The starting design is a 94-residue helical minibinder set against a DUF5615 domain-containing protein from Candidatus Woykebacteria. All complexes here are modeled, and every binding outcome is a prediction drawn from them, not a measurement.

Target sequence: MKFFADENIYKETVDFLREKGFKVNTVGEVGLSSAEDEEVVKYSANNKLILLTLDRRLPDIRFLPKEHSGIIVLRIRPASGEVINKTLLEFIQSNENLDFSNKLIILETNRVRIRST

Starting binder sequence: MSPKEEAKEVLIRIIKAAGVGEELSLETEDEEIVDLIFEAADALSEPLSRALRIVAINYEILADDDDDDDEDFEYIAEVLEELLEAVEEERRSQ

Predicted structure:
Amino acid sequence: MKFFADENIYKETVDFLREKGFKVNTVGEVGLSSAEDEEVVKYSANNKLILLTLDRRLPDIRFLPKEHSGIIVLRIRPASGEVINKTLLEFIQSNENLDFSNKLIILETNRVRIRST
Amino acid sequence: MSPKEEAKEVLIRIIKAAGVGEELSLETEDEEIVDLIFEAADALSEPLSRALRIVAINYEILADDDDDDDEDFEYIAEVLEELLEAVEEERRSQ
Repeated sequence: MKFFADENIYKETVDFLREKGFKVNTVGEVGLSSAEDEEVVKYSANNKLILLTLDRRLPDIRFLPKEHSGIIVLRIRPASGEVINKTLLEFIQSNENLDFSNKLIILETNRVRIRST
Repeated sequence: MSPKEEAKEVLIRIIKAAGVGEELSLETEDEEIVDLIFEAADALSEPLSRALRIVAINYEILADDDDDDDEDFEYIAEVLEELLEAVEEERRSQ
């Protein structure tokens, strides 16, 4: 699994995933700081990365790519790094064989919702 | 009626216009409403089908939040009213 972390994802969470052996690119590292949501989503799709975001609103419907490698929207409470990291790792480990293509995943502390876009 | 409830009422109207739901109300769970929207969208042509699914996903994400989202729900309701008109038109032309 290769991830793309939106600007609002905690550095602690990025570091945690990397320590666990996952490839994580960040918006800042690829020069997309302050980029529009459309550009972030397009980059993630074009580079076959799973987008991690806290964004409660998706890009305008006209701009969401028809093909993408997955979007995980983090809705974890409490929003501490410890709870987020634990919840995210448990999800990833429980779903190692999941095909994330064209899926939007709403990840909560105690449940997961998976929607095909 | 709150902006969230307004958006939910439009979602219910879309489900009914598509002919896939029974006895829906504001008391129906948000997740069930969105599931039914996905069923309705399966019967619609593109790009209407995809637009409806994505707006319903945005509604679902916002509906789980404790924050005051009135402006976001007002926007969603406006988009849903436009989608409802398109659904009604597609159904009449079939």

The binder's third helix lays Ile54, Ile57 and Ile61 on hydrophobic residues in the target's strands and loops. Around them, binder carboxylates meet target arginines: Glu31, Asp35, Glu60 and Asp64 pair with the target's strand residues Arg111, Arg113 and Arg115, while an acidic stretch from Asp65 to Asp72 reaches its loop residues Arg56, Arg57, Arg75 and Arg77.

## Glu60 to Pro

Binder Glu60, in the third helix, rests on target Ile106 and forms salt bridges with target Arg113 and Arg115. Predicted affinity for the proline mutant drops sharply, and no reliable pose emerges. Proline removes the charge and lacks the amide hydrogen a helix needs, and either could be responsible.

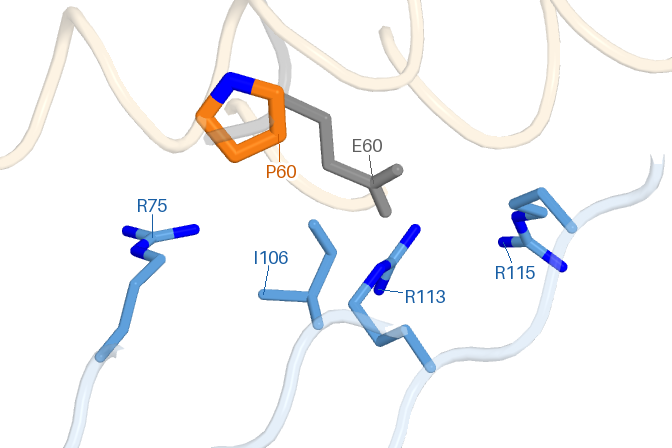
Binder Glu60 (gray) to Pro (orange), with target Arg75, Ile106, Arg113 and Arg115 in blue. In every panel, a dashed line is a polar contact in that particular model; a bond that most other predictions lack is treated as absent in the text.

## Glu60 to Gln

Glutamine keeps the length of binder Glu60 but neutralizes the group bridging target Arg113 and Arg115. There is reason to expect weaker binding, and the mutant's placement is uncertain. Since the shape hardly changes, the negative charge itself probably matters.

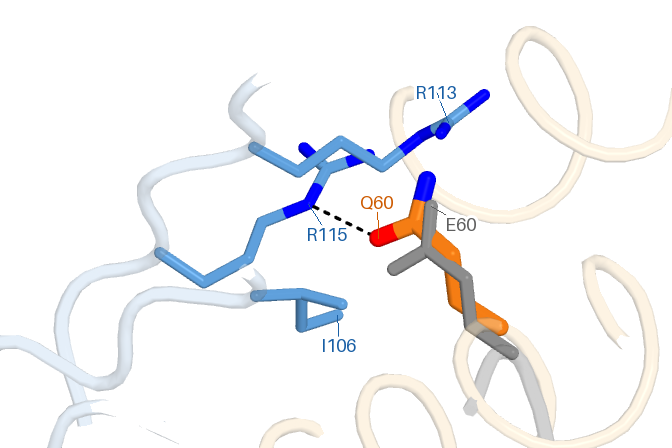
Glu60 to Gln, beside target Ile106, Arg113 and Arg115.

## Ile57 to Met

Binder Ile57, in the third helix, lies against target Leu104 and Arg115. With methionine there, the interface is predicted to become much weaker. No dependable pose shows why, but the site may need isoleucine's compact, branched shape as well as its hydrophobicity.

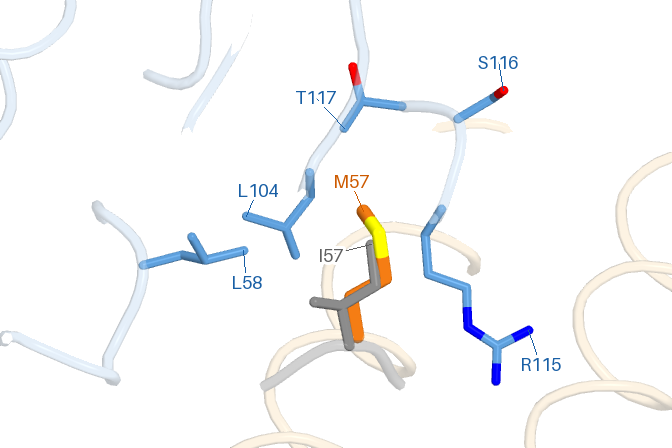
Ile57 to Met, with target Leu58, Leu104 and Arg115 to Thr117.

## Phe38 to Gln

Binder Phe38, in the second helix, leans on target Arg115. Against the starting design, the glutamine mutant has the predicted advantage and becomes the current lead.

Gln38 keeps the arginine contact and hydrogen bonds to the backbone of target Ser116. Binder Arg53 gives up its own bond there and settles against target Thr117, while binder Glu31 gains a backbone hydrogen bond with target Arg115. An amide likely suits this spot because it can satisfy exposed backbone, which a phenyl ring cannot.

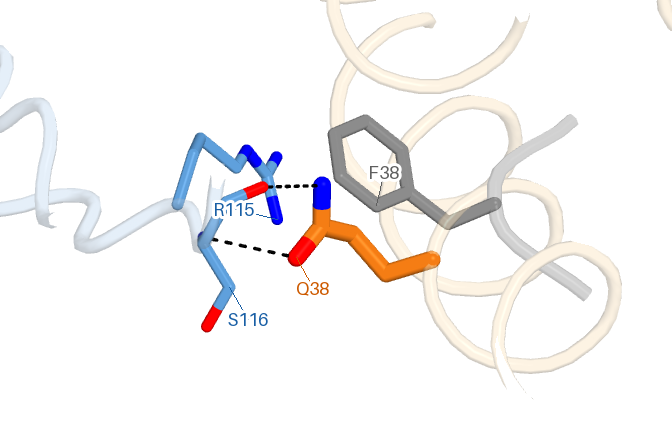
Phe38 to Gln, beside target Arg115 and Ser116.

## Glu60 to Trp

A large aromatic ring replaces the binder glutamate that touches target Ile106 and pairs with target Arg113 and Arg115. Predicted affinity falls far below that of the current lead. Trp60 spreads over target Leu104, Ile106 and Arg113 to Arg115, but both salt bridges vanish, and binder Glu31 switches from target Arg111 to Arg115. Broader packing apparently cannot repay the lost charge pairing.

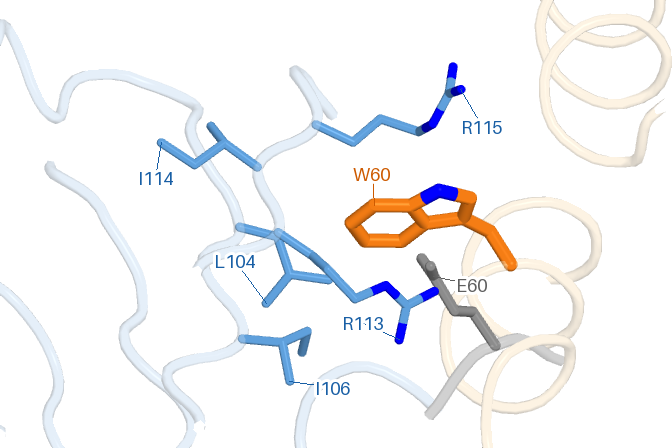
Glu60 to Trp, with target Leu104, Ile106, Arg113, Ile114 and Arg115.

## Glu31 to Asp, Asn58 to Met and Ile61 to Leu

In the current lead, binder Glu31 pairs with target Arg111 and also contacts Arg113 and Arg115. On the third helix, Asn58 only grazes target Leu58, Pro59 and Ile61, while the binder's own Ile61 sits on target Arg56, Leu104 and Ile106. The three mutations together are expected to strengthen binding, and all carry forward.

Asp31 keeps the salt bridge, Met58 rests on target Ile61, and Leu61 touches target Ile106 and makes a backbone hydrogen bond with target Arg75, which loses its bridge to binder Asp65. Methionine's new hydrophobic contact is a plausible contributor, but no mutation is tested alone.

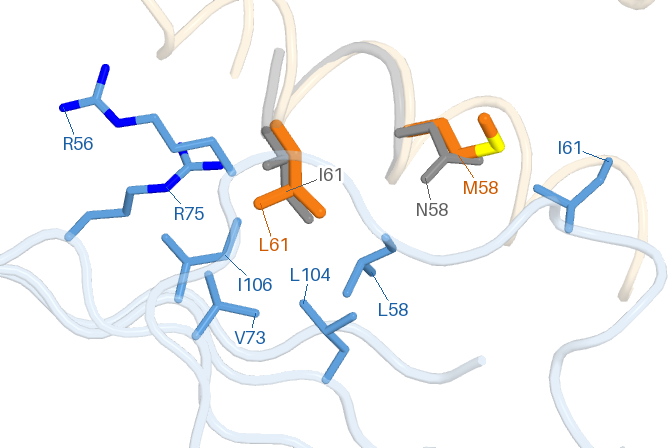
Ile61 to Leu and Asn58 to Met, with target residues including Arg56, Ile61, Arg75 and Ile106.

## Glu60 to Asp, Leu61 to Tyr and Asp65 to Leu

Binder Glu60 bridges target Arg113 and Arg115, Leu61 meets target Ile106 and Arg75, and loop residue Asp65 pairs with target Arg56. In predicted binding, the current lead beats this mutant by a wide margin. The mutant has no trustworthy pose. A shorter acid, a bulkier ring and a lost charge could each hurt, and their effects cannot be separated.

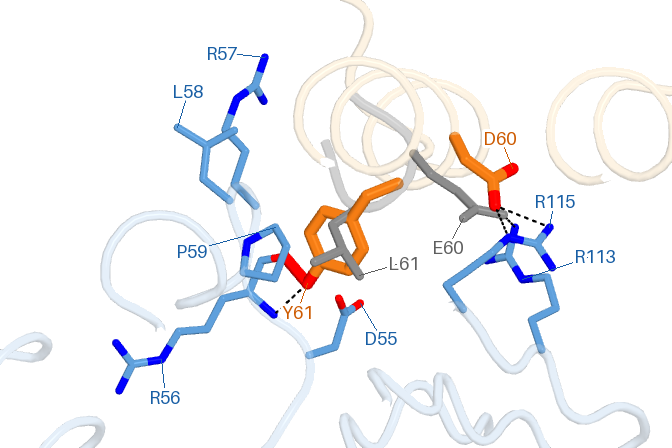
Leu61 to Tyr and Glu60 to Asp, with target Asp55 to Pro59, Arg113 and Arg115.

## Asp68 to Ser

Asp68 lies in the binder's acidic loop and has no lasting contact with the target. Predicted affinity for the serine mutant goes down steeply. Ser68 merely brushes target Arg75, but the binder shifts, and its Asp31 and Val34 lose their hold on the target's Arg111 and Arg115 strand. Direct contacts do not explain this, though Asp68 may shape the loop or add long-range attraction.

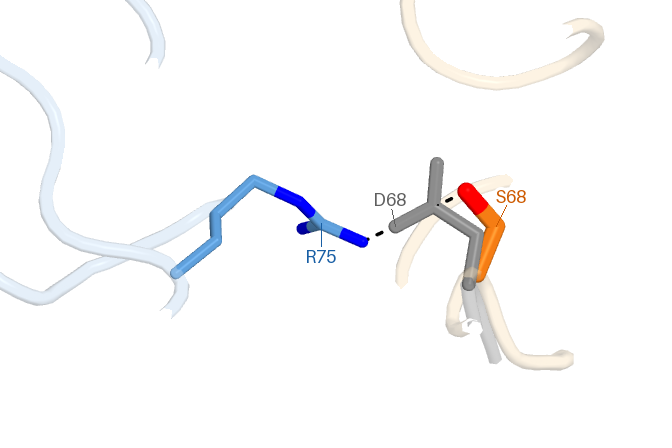
Asp68 to Ser near target Arg75, with the old binder laid onto the new pose.

## Ile54 to Phe

Binder Ile54, in the third helix, touches target Ile61 and Thr117. With phenylalanine, the modeled interface becomes weaker. The ring keeps both contacts and adds target Leu64, so lost contact is not the explanation. It may be too bulky to sit comfortably against these loops.

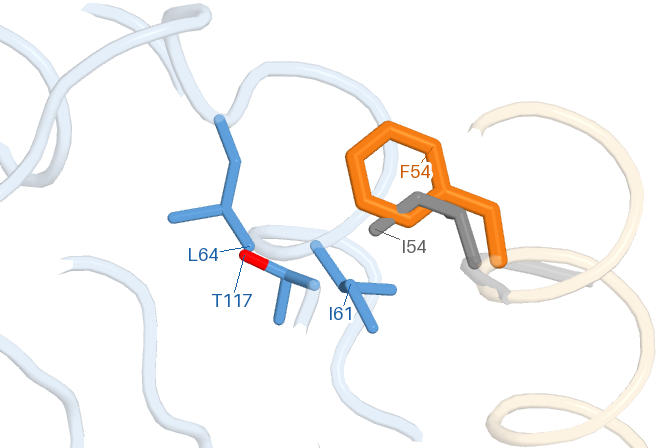
Ile54 to Phe, beside target Ile61, Leu64 and Thr117.

## Tyr59 to Trp

Binder Tyr59 is on the third helix but does not consistently touch the target. Computed binding strongly favors the current lead over the tryptophan mutant. Trp59 makes no steady contact either, yet binder Asp31, Val34 and Asp35 all lose interactions with target Arg115. The effect looks indirect, perhaps through altered packing between the binder's helices.

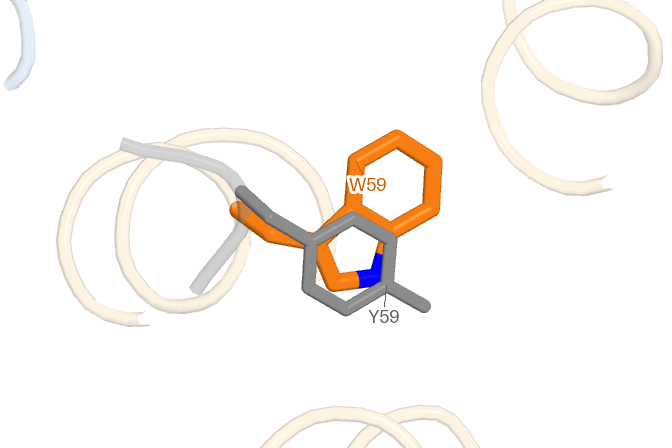
Tyr59 to Trp, with no target residue close enough to draw.

## Ile57 to His

Histidine puts a polar ring where binder Ile57 meets target Leu104 and Arg115. Predicted affinity goes down greatly, and the binder cannot be placed with confidence. Taken with the methionine result, this suggests that the site wants both a nonpolar side chain and a particular shape.

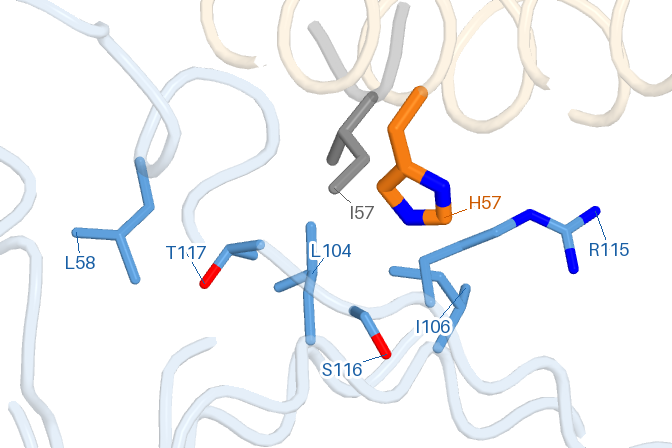
Ile57 to His, with target residues including Leu104, Ile106 and Arg115.

## Thr28 to Ser, Arg50 to His and Met58 to Tyr

Binder Thr28 is a loop residue without stable target contact. Binder Arg50 hydrogen bonds to the backbone of target Leu64 and Pro65 and lies along Lys66, and binder Met58 covers target Ile61. There is reason to expect much weaker binding from this combination.

Ser28 stays unengaged, His50 loses the bond to target Pro65, and Tyr58 reaches target Arg56, Arg57 and Leu104. The pose shifts, costing binder Asp31 and Val34 their contacts. Tyrosine's bulk or histidine's shorter reach could be responsible, but neither is isolated.

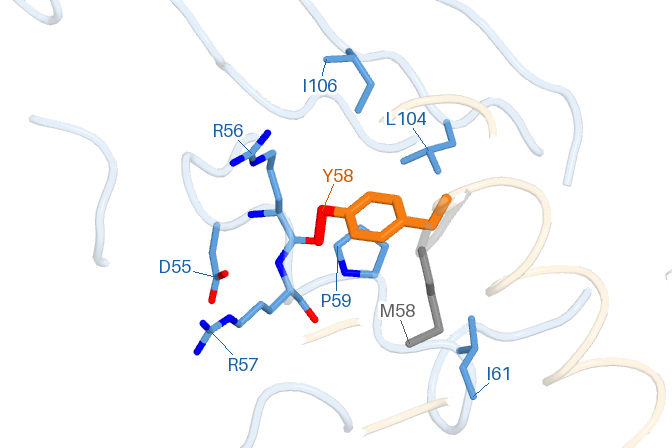
Met58 to Tyr, with target residues including Arg56, Arg57, Ile61 and Leu104.

## Tyr75 to Phe

Binder Tyr75, in the fourth helix, hydrogen bonds to target Arg62. With phenylalanine, the interface is predicted to be about as strong as before, and the current lead keeps its tyrosine. Phe75 only skims that arginine, while binder Asp67 gains a salt bridge with target Arg57. The hydrogen bond seems to be either minor or readily offset.

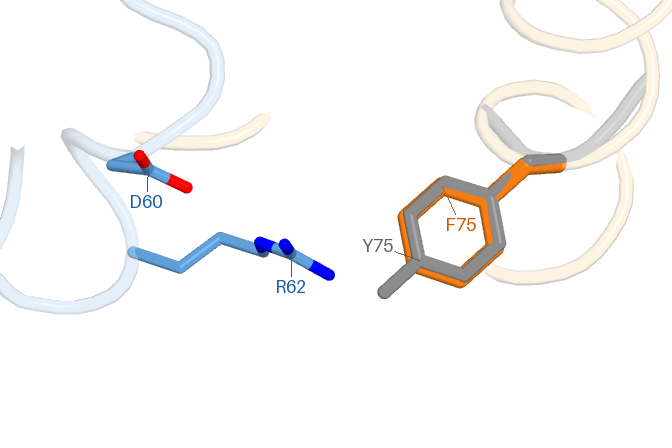
Tyr75 to Phe, beside target Asp60 and Arg62.

## Glu60 to Tyr

A neutral phenol replaces the binder carboxylate that pairs with target Arg113 and Arg115. The predicted advantage goes heavily to the current lead. The mutant adopts a different pose, in which Tyr60 has no stable target contact. This again suggests that glutamate's salt bridges hold the helix in register.

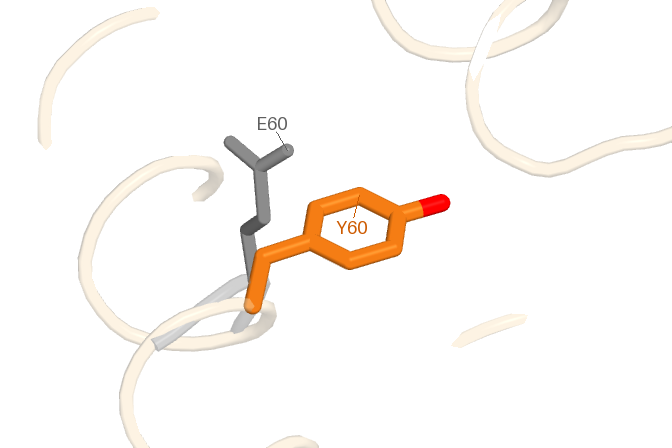
Glu60 to Tyr, with the old binder laid onto the new pose and no target residue near enough to draw.

## Leu61 to Trp

Binder Leu61 rests on target Ile106 and shares a backbone hydrogen bond with target Arg75. Predicted affinity for the tryptophan mutant plunges, and no convincing pose is found. The indole is probably too large for the space that leucine or isoleucine fills.

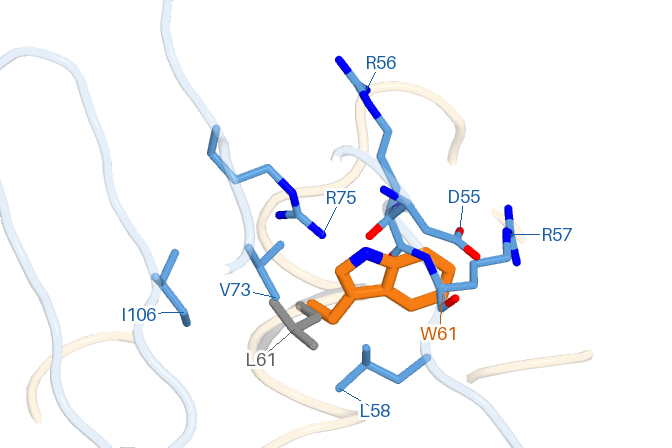
Leu61 to Trp, laid onto the earlier design's pose, with target residues including Arg56, Val73, Arg75 and Ile106.

## Ile54 to Val

Valine is one carbon smaller than binder Ile54, which contacts target Ile61 and Thr117. The mutation is expected to make binding stronger, and it joins the current lead.

Val54 keeps both contacts and adds target Leu64. Binder Arg53 now meets target Ser116, Ile57 meets target Pro59 and Met58 meets target Asp60, although Leu61 loses its bond with target Arg75. Phenylalanine also reaches target Leu64, so the likelier reason is that a smaller side chain lets the whole helix settle closer.

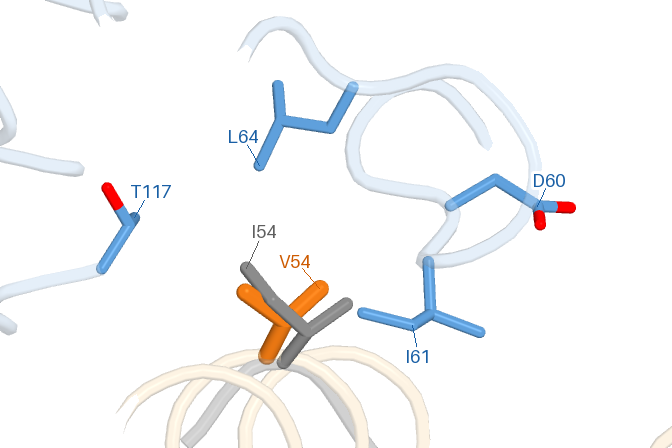
Ile54 to Val, with target Asp60, Ile61, Leu64 and Thr117.

## Asp31 to Glu, Leu61 to Phe and Asp67 to Asn

Binder Asp31 engages target Arg111 and Arg115, Leu61 now nestles among target Arg56, Pro59, Val73 and Ile106, and binder Asp67 pairs with target Arg56. Under these mutations, the predicted interface becomes far weaker.

The binder shifts, Phe61 lands on target Leu104, Ile106, Arg113 and Arg115, and binder Glu31 and Asn67 hold no steady contact. The ring may displace the helix, in keeping with the tryptophan result, but the other mutations could contribute.

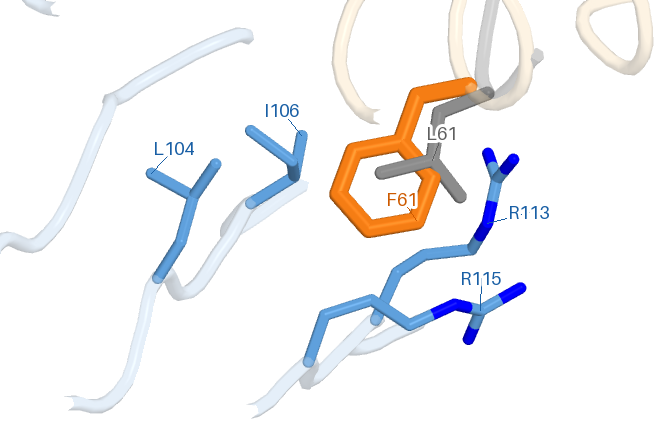
Leu61 to Phe near target Leu104, Ile106, Arg113 and Arg115, with the old binder laid onto the new pose.

## What this target wants

The best design carries Glu31 to Asp, Phe38 to Gln, Ile54 to Val, Asn58 to Met and Ile61 to Leu. It is predicted to bind far better than the start, with a confidently modeled interface.

Final binder sequence: MSPKEEAKEVLIRIIKAAGVGEELSLETEDDEIVDLIQEAADALSEPLSRALRVVAIMYELLADDDDDDDEDFEYIAEVLEELLEAVEEERRSQ

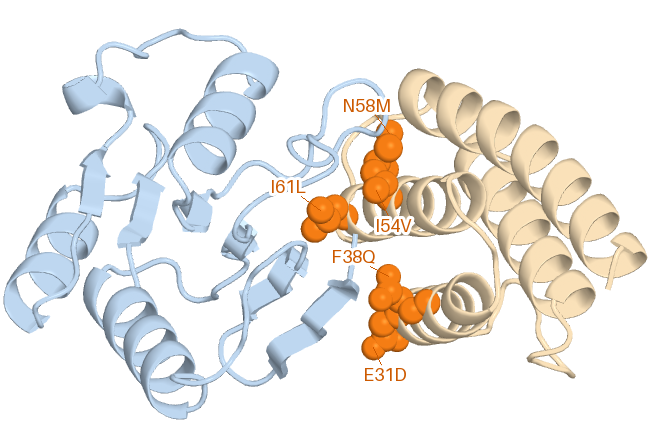
The final complex, with the target pale blue, the binder pale orange and side chains that differ from the start as orange spheres.

The predictions favor a binder helix with a closely fitted, nonaromatic hydrophobic face: small Val54 against target Ile61 and Leu64, branched Ile57 against target Leu104, and Leu61 against target Val73 and Ile106. Met58 extends this face, though it and Leu61 are supported only as part of a combination. At the edge, polar Gln38 is preferred to phenylalanine beside the target's Ser116 backbone.

They also favor acids facing the target's arginines. Binder Glu60, paired with target Arg113 and Arg115, is the clearest case, since every replacement lowers predicted binding. Binder Asp31 and Asp35 hold the same strand, and the acidic loop engages target Arg56, Arg57 and Arg75.

The predictions argue against neutralizing binder position 60, reshaping 57, or putting aromatic bulk at 54, 60 or 61, even where it adds contacts. Binder Tyr59 and Asp68 also deserve caution: neither steadily touches the target, yet the one substitution tried at each sharply weakens predicted binding.